Designing an antibody Fv against NifD

The target is nitrogen fixation protein NifD from Nitrospirota, possibly a single domain of it: MKMIQAVIRTERFKTVEEALDKSGYSSLTTTMVMGRGHQKGLQVGSTHYTTLPKQMVWVVVEDDQVEKAVDIIATAAETGNIGDGKIFVLNVADVIRIRTRERGASAI

The starting Fv, with its heavy chain (HC) and light chain (LC) each numbered sequentially: VH: QVQLVQSGAEVKKPGSSVKVSCKASGGTLSDSAVSWVRQAPGQGLEWMGGIDFYYGIANYAQKFQGRVTITADESTSTAYMELSSLRSEDTAVYYCARPVFDLETLTYTNIWGQGTMVTVSS VL: DIQMTQSPSTLSASVGDRVTITCRASQSISKALAWYQQKPGKAPKLLIYKASSLASGVPSRFSGSGSGTEFTLTISSLQPDDFATYYCQQKYSDDYTFGGGTKVEIK

Backbone model:
Amino acid sequence: MKMIQAVIRTERFKTVEEALDKSGYSSLTTTMVMGRGHQKGLQVGSTHYTTLPKQMVWVVVEDDQVEKAVDIIATAAETGNIGDGKIFVLNVADVIRIRTRERGASAI
Amino acid sequence: QVQLVQSGAEVKKPGSSVKVSCKASGGTLSDSAVSWVRQAPGQGLEWMGGIDFYYGIANYAQKFQGRVTITADESTSTAYMELSSLRSEDTAVYYCARPVFDLETLTYTNIWGQGTMVTVSS
Amino acid sequence: DIQMTQSPSTLSASVGDRVTITCRASQSISKALAWYQQKPGKAPKLLIYKASSLASGVPSRFSGSGSGTEFTLTISSLQPDDFATYYCQQKYSDDYTFGGGTKVEIK
């Protein structure tokens, strides 16, 4: 099992969520984060922010689904400009559904 | 069915500026970006820069840094490209383009405006 | 700045031919390469993104391959609609440079 952890543009989240849902990856978790990439921040009036709000999305998938899920997220998140984000693929040792105590793939 | 409609052809004198507009028709640009590409007569494509609409962050090709300004007006779904200190070498067709994600096929493409001819002549 | 070199600059082919166009980057660009088709008087059209991914609505006779510094666009069976100029573009650096183009002409 792998966790796909994507840091994407906040404004692209809805499109990514829809693409994942259409593809059968409807179980996802999301949070806002602050990230710094090659853009080096944002000027708003007299204030310069060194980080930008980004959306973090993560989905746990089985190993044979990683490339499909990564492609869906990356394609849906892309604007073609600098700052589109990146995806981390992490090993997941186990998944445990709290209510049932199911473990592994059945608990995803 | 988003279309990009650009402003009309312009004839300019050397040393002046031109501002080309690119308006989304049948959709919005609020979650998107716009790129600007030019093509001199009989020549290849040349990337000038782009802008994301959400934060209004622009990026420019090194060749045009200091002469080009790319801006966006989300309320009108319009991007602008202004090129200053015009020279005869800036005579070209100027295109805008934007990304499009096709939810049905889960694939990417882009769409292009019709192009704006800018002629710089003495 | 990353220079993109296309070869050949002009290619003559017949309907039904397999056509291959090459694009070479001056440094590694991973898979950050796009292919475009352009017909005279028209805006370009995206064919391939990320070196090998087919853009929406593009016929499957078009394919792309490569990574690093060498990339190819292949048309498996040339159709009358495919006589056009083809451009590669790298999107790896902060300055998205195009190749010089390859004109595909009828033999």

All structures and binding effects here are computed predictions, not laboratory measurements.

Is the candidate with HC I57T and HC Y108F a poorer binder than the starting sequence?

Prediction: Yes, much poorer. HC I57 originally rests against target Q39 and L42, and HC Y108 against target E78. With one shortened and the other missing its hydroxyl, the Fv has no reliable modelled position, and either substitution could be responsible.

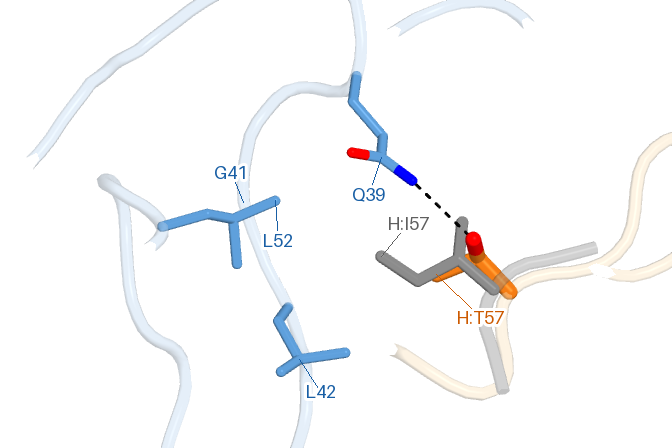
HC I57T near target Q39, L42 and L52, with the old side chain gray, the new one orange and target residues blue. In every panel, a dashed line is a polar contact in that particular model; the text counts only contacts that most of the models share.

Does the HC F101I candidate bind more strongly?

Prediction: No, it appears to bind far more weakly. In CDR-H3, HC F101 lies across the target's helical residues T15, A19, T75 and A76. Isoleucine yields no convincing complex, perhaps because it cannot cover these small side chains as a flat ring does.

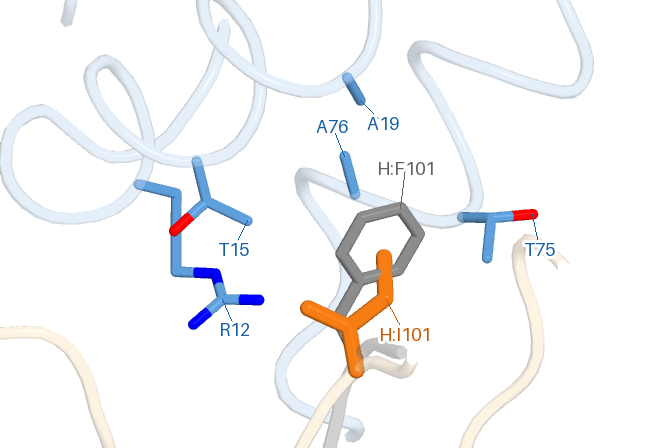
HC F101I near target T15, A19, T75 and A76.

If the parent sequence acquires HC L103W and LC Y49F, which way does binding move?

Prediction: Sharply downward, most likely. HC L103 nestles against target E18, A19 and K22, while the framework residue LC Y49 meets target T75. Tryptophan may be too bulky here, but the candidate's placement is uncertain and neither change is tested alone.

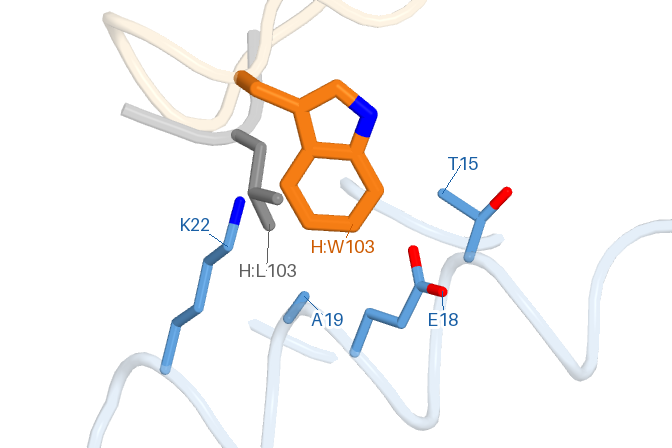
HC L103W near target E18, A19 and K22.

Does HC Y54R raise binding?

Prediction: It does. Both tyrosine and arginine at this CDR-H2 position lie against target E11. Arginine's positive charge plausibly complements that glutamate, which also has the negative HC D52 nearby. HC Y54R joins the parent sequence.

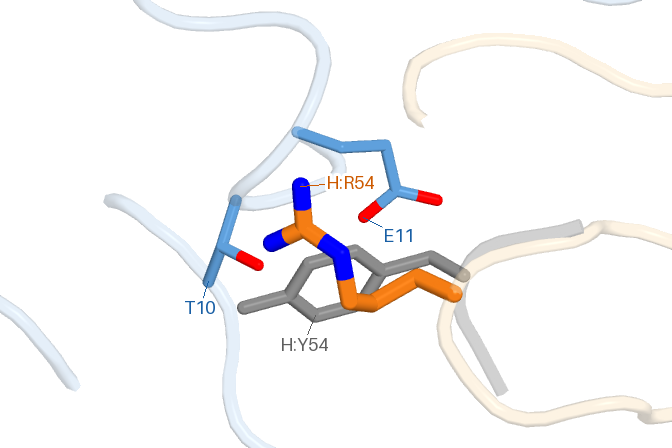
HC Y54R near target T10 and E11.

Is the effect of HC I51S on affinity enhancing, neutral or detrimental?

Prediction: Neutral. Either residue hydrogen-bonds to target N81 through the backbone, which may explain the tolerance. Elsewhere, HC D52 is no longer close to the like charge of target E11, and LC D94 loses contact with target I82. The parent sequence keeps isoleucine.

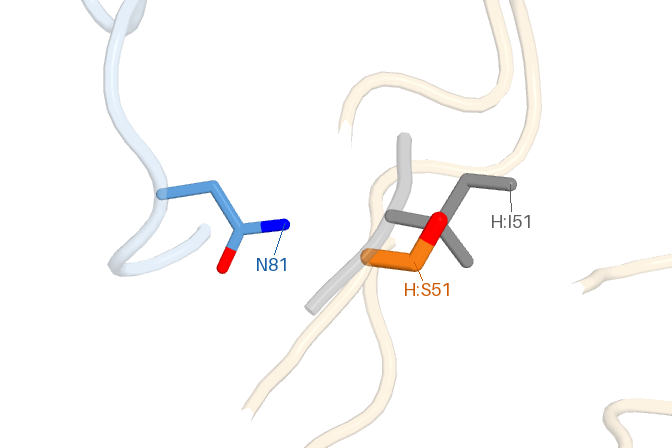
HC I51S near target N81.

Is the candidate with HC R54Y and LC S30Y a poorer binder than the parent sequence?

Prediction: Yes, a poorer binder. The reversion removes the arginine beside target E11, whereas LC S30 has no stable contact to lose. The new geometry is uncertain, but the earlier gain from arginine points to its loss as the likely cause.

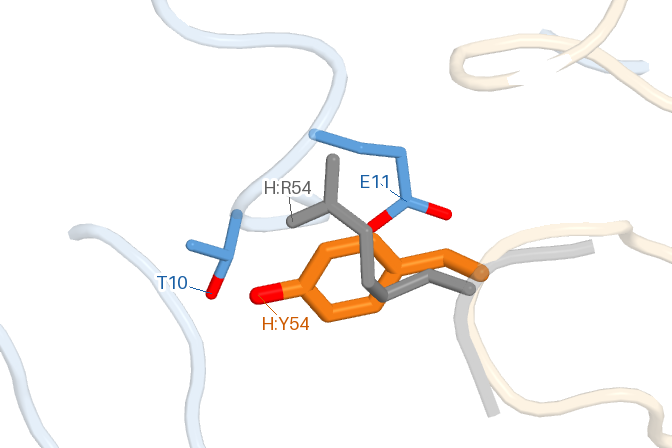
HC R54Y near target T10 and E11.

Does the candidate with HC S30Y and HC F101W bind more strongly?

Prediction: No, it appears to bind much more weakly. HC S30 only grazes target E11, while HC F101 covers the target's helical patch. No dependable complex emerges. Tryptophan may be too large for the patch, though the added tyrosine could also contribute.

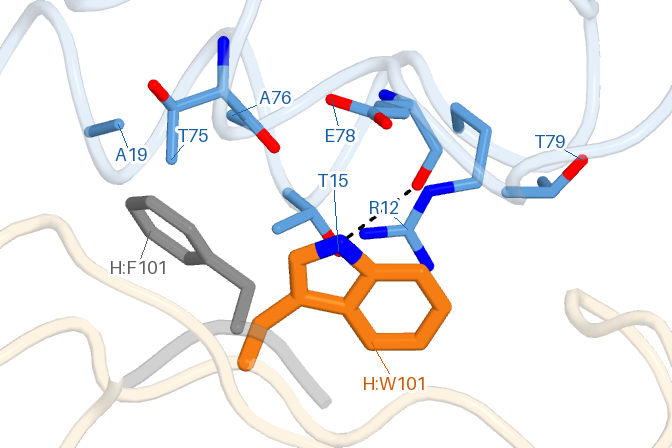
HC F101W near target T15, A19, T75 and A76.

With HC I57Q and HC N59V added, which way does binding move?

Prediction: Steeply downward, most likely. In the parent sequence, HC I57 now touches target Q39 and L52, and HC N59 touches target I82. The candidate cannot be placed reliably. As with threonine earlier, a polar replacement for HC I57 may cost hydrophobic packing, but neither case isolates it.

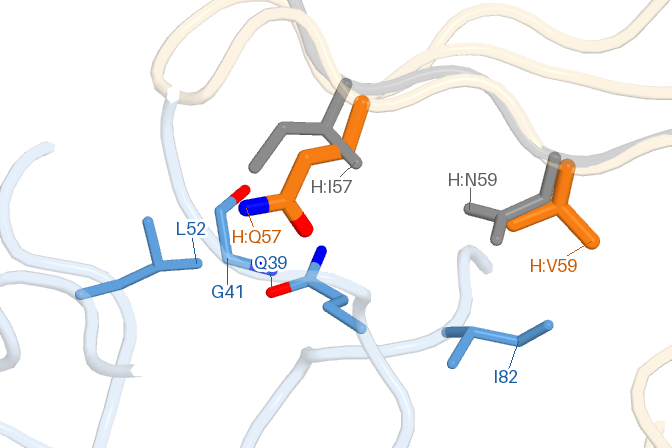
HC I57Q and HC N59V, laid onto the parent's pose, near target Q39, L52 and I82.

Does HC S32T raise binding?

Prediction: It does. Serine at this CDR-H1 position has no consistent target contact, while threonine, one methyl group larger, just brushes target T79. The backbone hydrogen bond from HC I51 to target N81 disappears, so the contacts do not readily explain the gain. The substitution is carried forward.

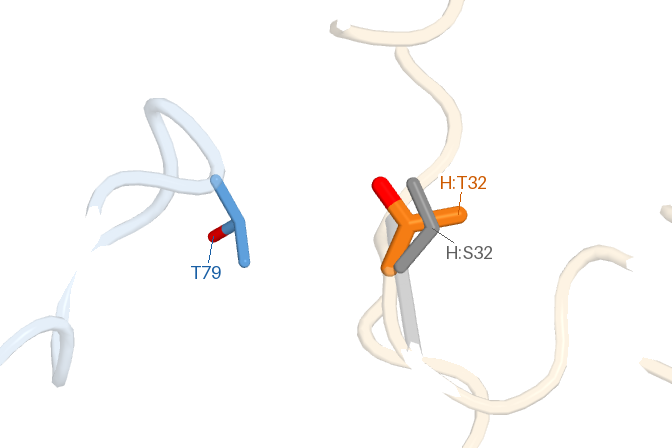
HC S32T near target T79.

Is HC F101M enhancing, neutral or detrimental to affinity?

Prediction: Strongly detrimental. The ring's fit against target T15, A19, T75 and A76 gives way to an ill-defined complex. Methionine is nonpolar but flexible, suggesting that this site needs shape as well as hydrophobicity.

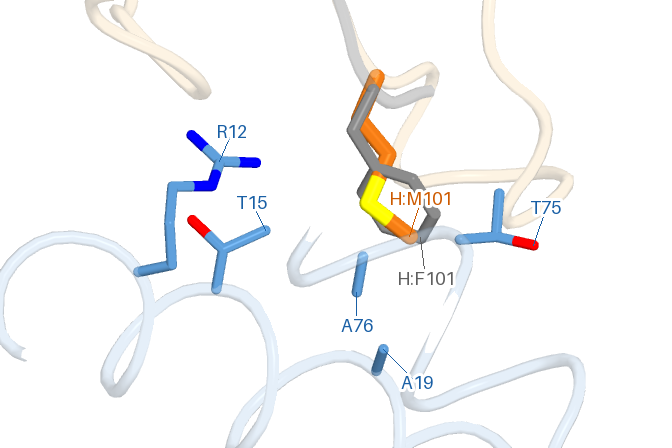
HC F101M, laid onto the parent's pose, near target T15, A19, T75 and A76.

Is the HC D31L candidate a poorer binder than the parent sequence?

Prediction: Yes, far poorer. HC D31 sits against target E11 and makes both a salt bridge and a backbone hydrogen bond with target R12. Leucine cannot pair with that positive charge, which may be why no clear binding arrangement emerges.

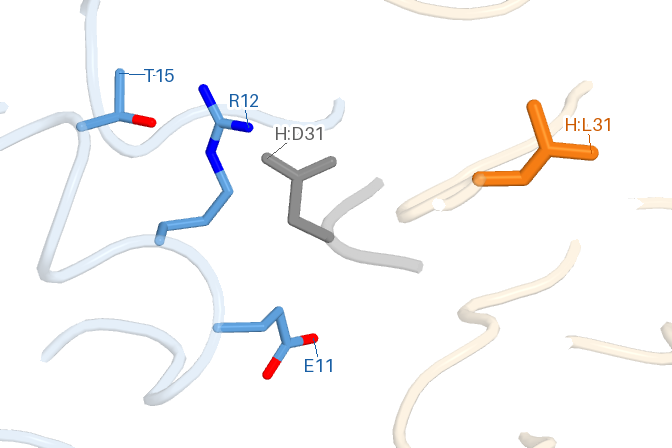
HC D31L, laid onto the parent's pose, near target E11 and R12.

Does the candidate with HC F101L and LC D94S bind more strongly?

Prediction: No, it appears to bind far more weakly. It replaces the ring on the target's helices and an aspartate touching target I82, leaving the new contacts uncertain. Given the earlier single substitutions at HC F101, losing the ring is probably enough.

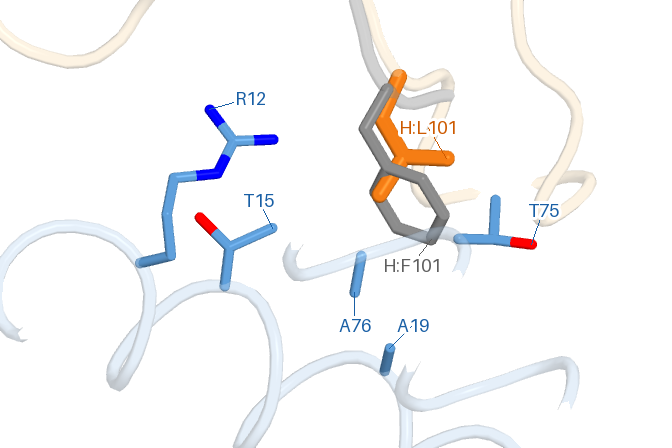
HC F101L near target T15, A19, T75 and A76.

If the parent sequence acquires HC Y108L and LC S30Y, where does binding go?

Prediction: Upward, most likely. Leucine keeps HC Y108's contact with target E78 and adds target T75, suggesting a snugger fit for the branched side chain. Neither residue at LC position 30 steadily touches the target. Leucine is thus the likelier contributor, though it is not tested alone. Both substitutions are kept.

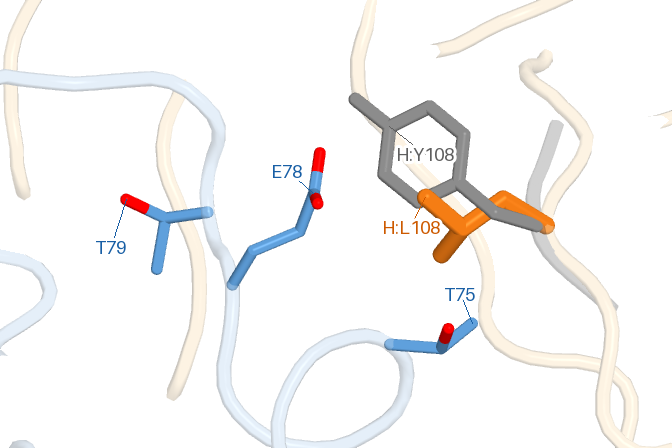
HC Y108L near target T75 and E78.

Do HC D31F and HC Y55L together raise binding?

Prediction: They don't; they lower it greatly. HC F31 retains the contact with target E11 and the backbone hydrogen bond to target R12, but loses the salt bridge, again suggesting that charge matters. HC L55 gives up tyrosine's packing against target L42 and only skims target L52, which may add to the cost.

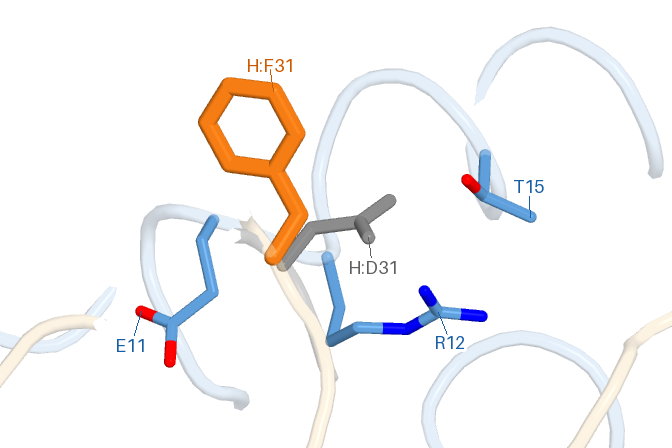
HC D31F near target E11 and R12.

Is pairing HC Y55L with HC N59V enhancing, neutral or detrimental to affinity?

Prediction: Detrimental. HC position 55 shifts from target L42 to L52, while HC position 59 stays in marginal contact with target I82. Losing either the aromatic side chain or the polar amide could account for the decline.

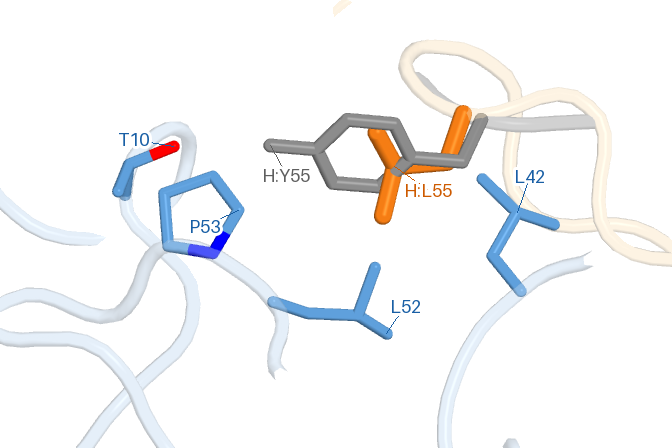
HC Y55L near target L42, L52 and P53.

Is the HC G50L candidate a poorer binder than the parent sequence?

Prediction: No, it is a better binder. Glycine in CDR-H2 hardly reaches target N81, whereas leucine presses against it, apparently filling spare room. HC A33 also gains packing against target T79, as does HC D52 against target R9, and HC I57 forms a backbone hydrogen bond to target N81. The parent sequence takes on HC G50L.

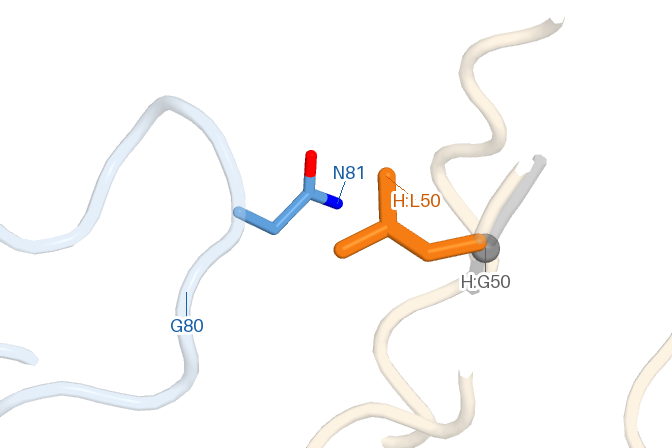
HC G50L near target G80 and N81.

Does the candidate with HC A33T and HC Y55M bind more strongly?

Prediction: No, it appears to bind much more weakly. HC T33 keeps alanine's contact with target T79, hydrogen-bonds to its backbone and reaches target N81. However, HC M55 trades tyrosine's contact with target L52 and hydrogen bond to the target P53 backbone for packing against target L42.

HC D52 and HC I57 also lose their hydrogen bonds to target N81, and HC D52 loses packing against target R9 and nears the negative target E11. Together, these costs seem to outweigh the new contacts.

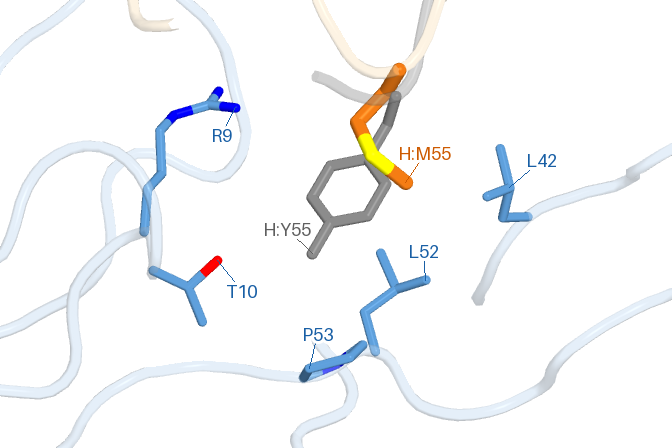
HC Y55M near target L42, L52 and P53.

With HC F101I and HC L106P added, which way does binding move?

Prediction: Far downward, most likely. HC L106 normally meets target A19 and I72, beside the patch under HC F101, and this candidate has no trustworthy placement. Proline may distort CDR-H3, but HC F101I is already predicted to be damaging alone.

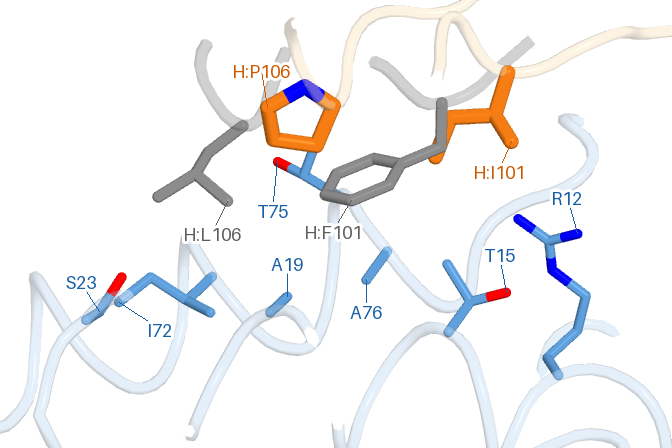
HC F101I and HC L106P near target T15, A19, I72, T75 and A76.

The best design carries HC S32T, HC G50L, HC Y54R, HC Y108L and LC S30Y. It has a confidently modelled interface and is predicted to bind far better than the starting Fv.

Its sequence: VH: QVQLVQSGAEVKKPGSSVKVSCKASGGTLSDTAVSWVRQAPGQGLEWMGLIDFRYGIANYAQKFQGRVTITADESTSTAYMELSSLRSEDTAVYYCARPVFDLETLTLTNIWGQGTMVTVSS VL: DIQMTQSPSTLSASVGDRVTITCRASQSIYKALAWYQQKPGKAPKLLIYKASSLASGVPSRFSGSGSGTEFTLTISSLQPDDFATYYCQQKYSDDYTFGGGTKVEIK

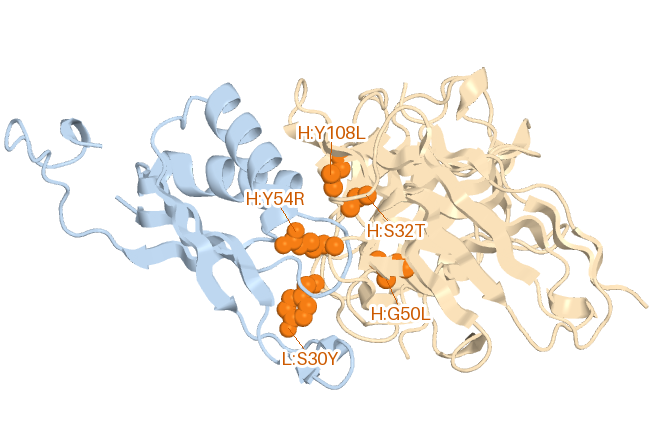
The whole final complex, with the target pale blue, the binder pale orange and the substituted side chains as orange spheres.

On the target's helices, the predictions favor closely fitted hydrophobic groups: phenylalanine at HC 101, supported by leucines at HC 103, 106 and 108. Around them, they favor complementary charges, especially HC D31 at target R12 and HC R54 beside target E11. HC D52, HC E104 and LC K50 make further modelled salt bridges to target R9, K22 and E78, although no candidate tests them.

At the target loop from T79 to N81, the predictions favor the added bulk of HC T32 and HC L50, with the hydrogen bonds to target N81 preserved. They also favor keeping tyrosine at HC 55, where it reaches target L52 and P53. They argue most clearly against replacing HC F101 or removing the charge at HC 31, and more tentatively against polar side chains at HC 57.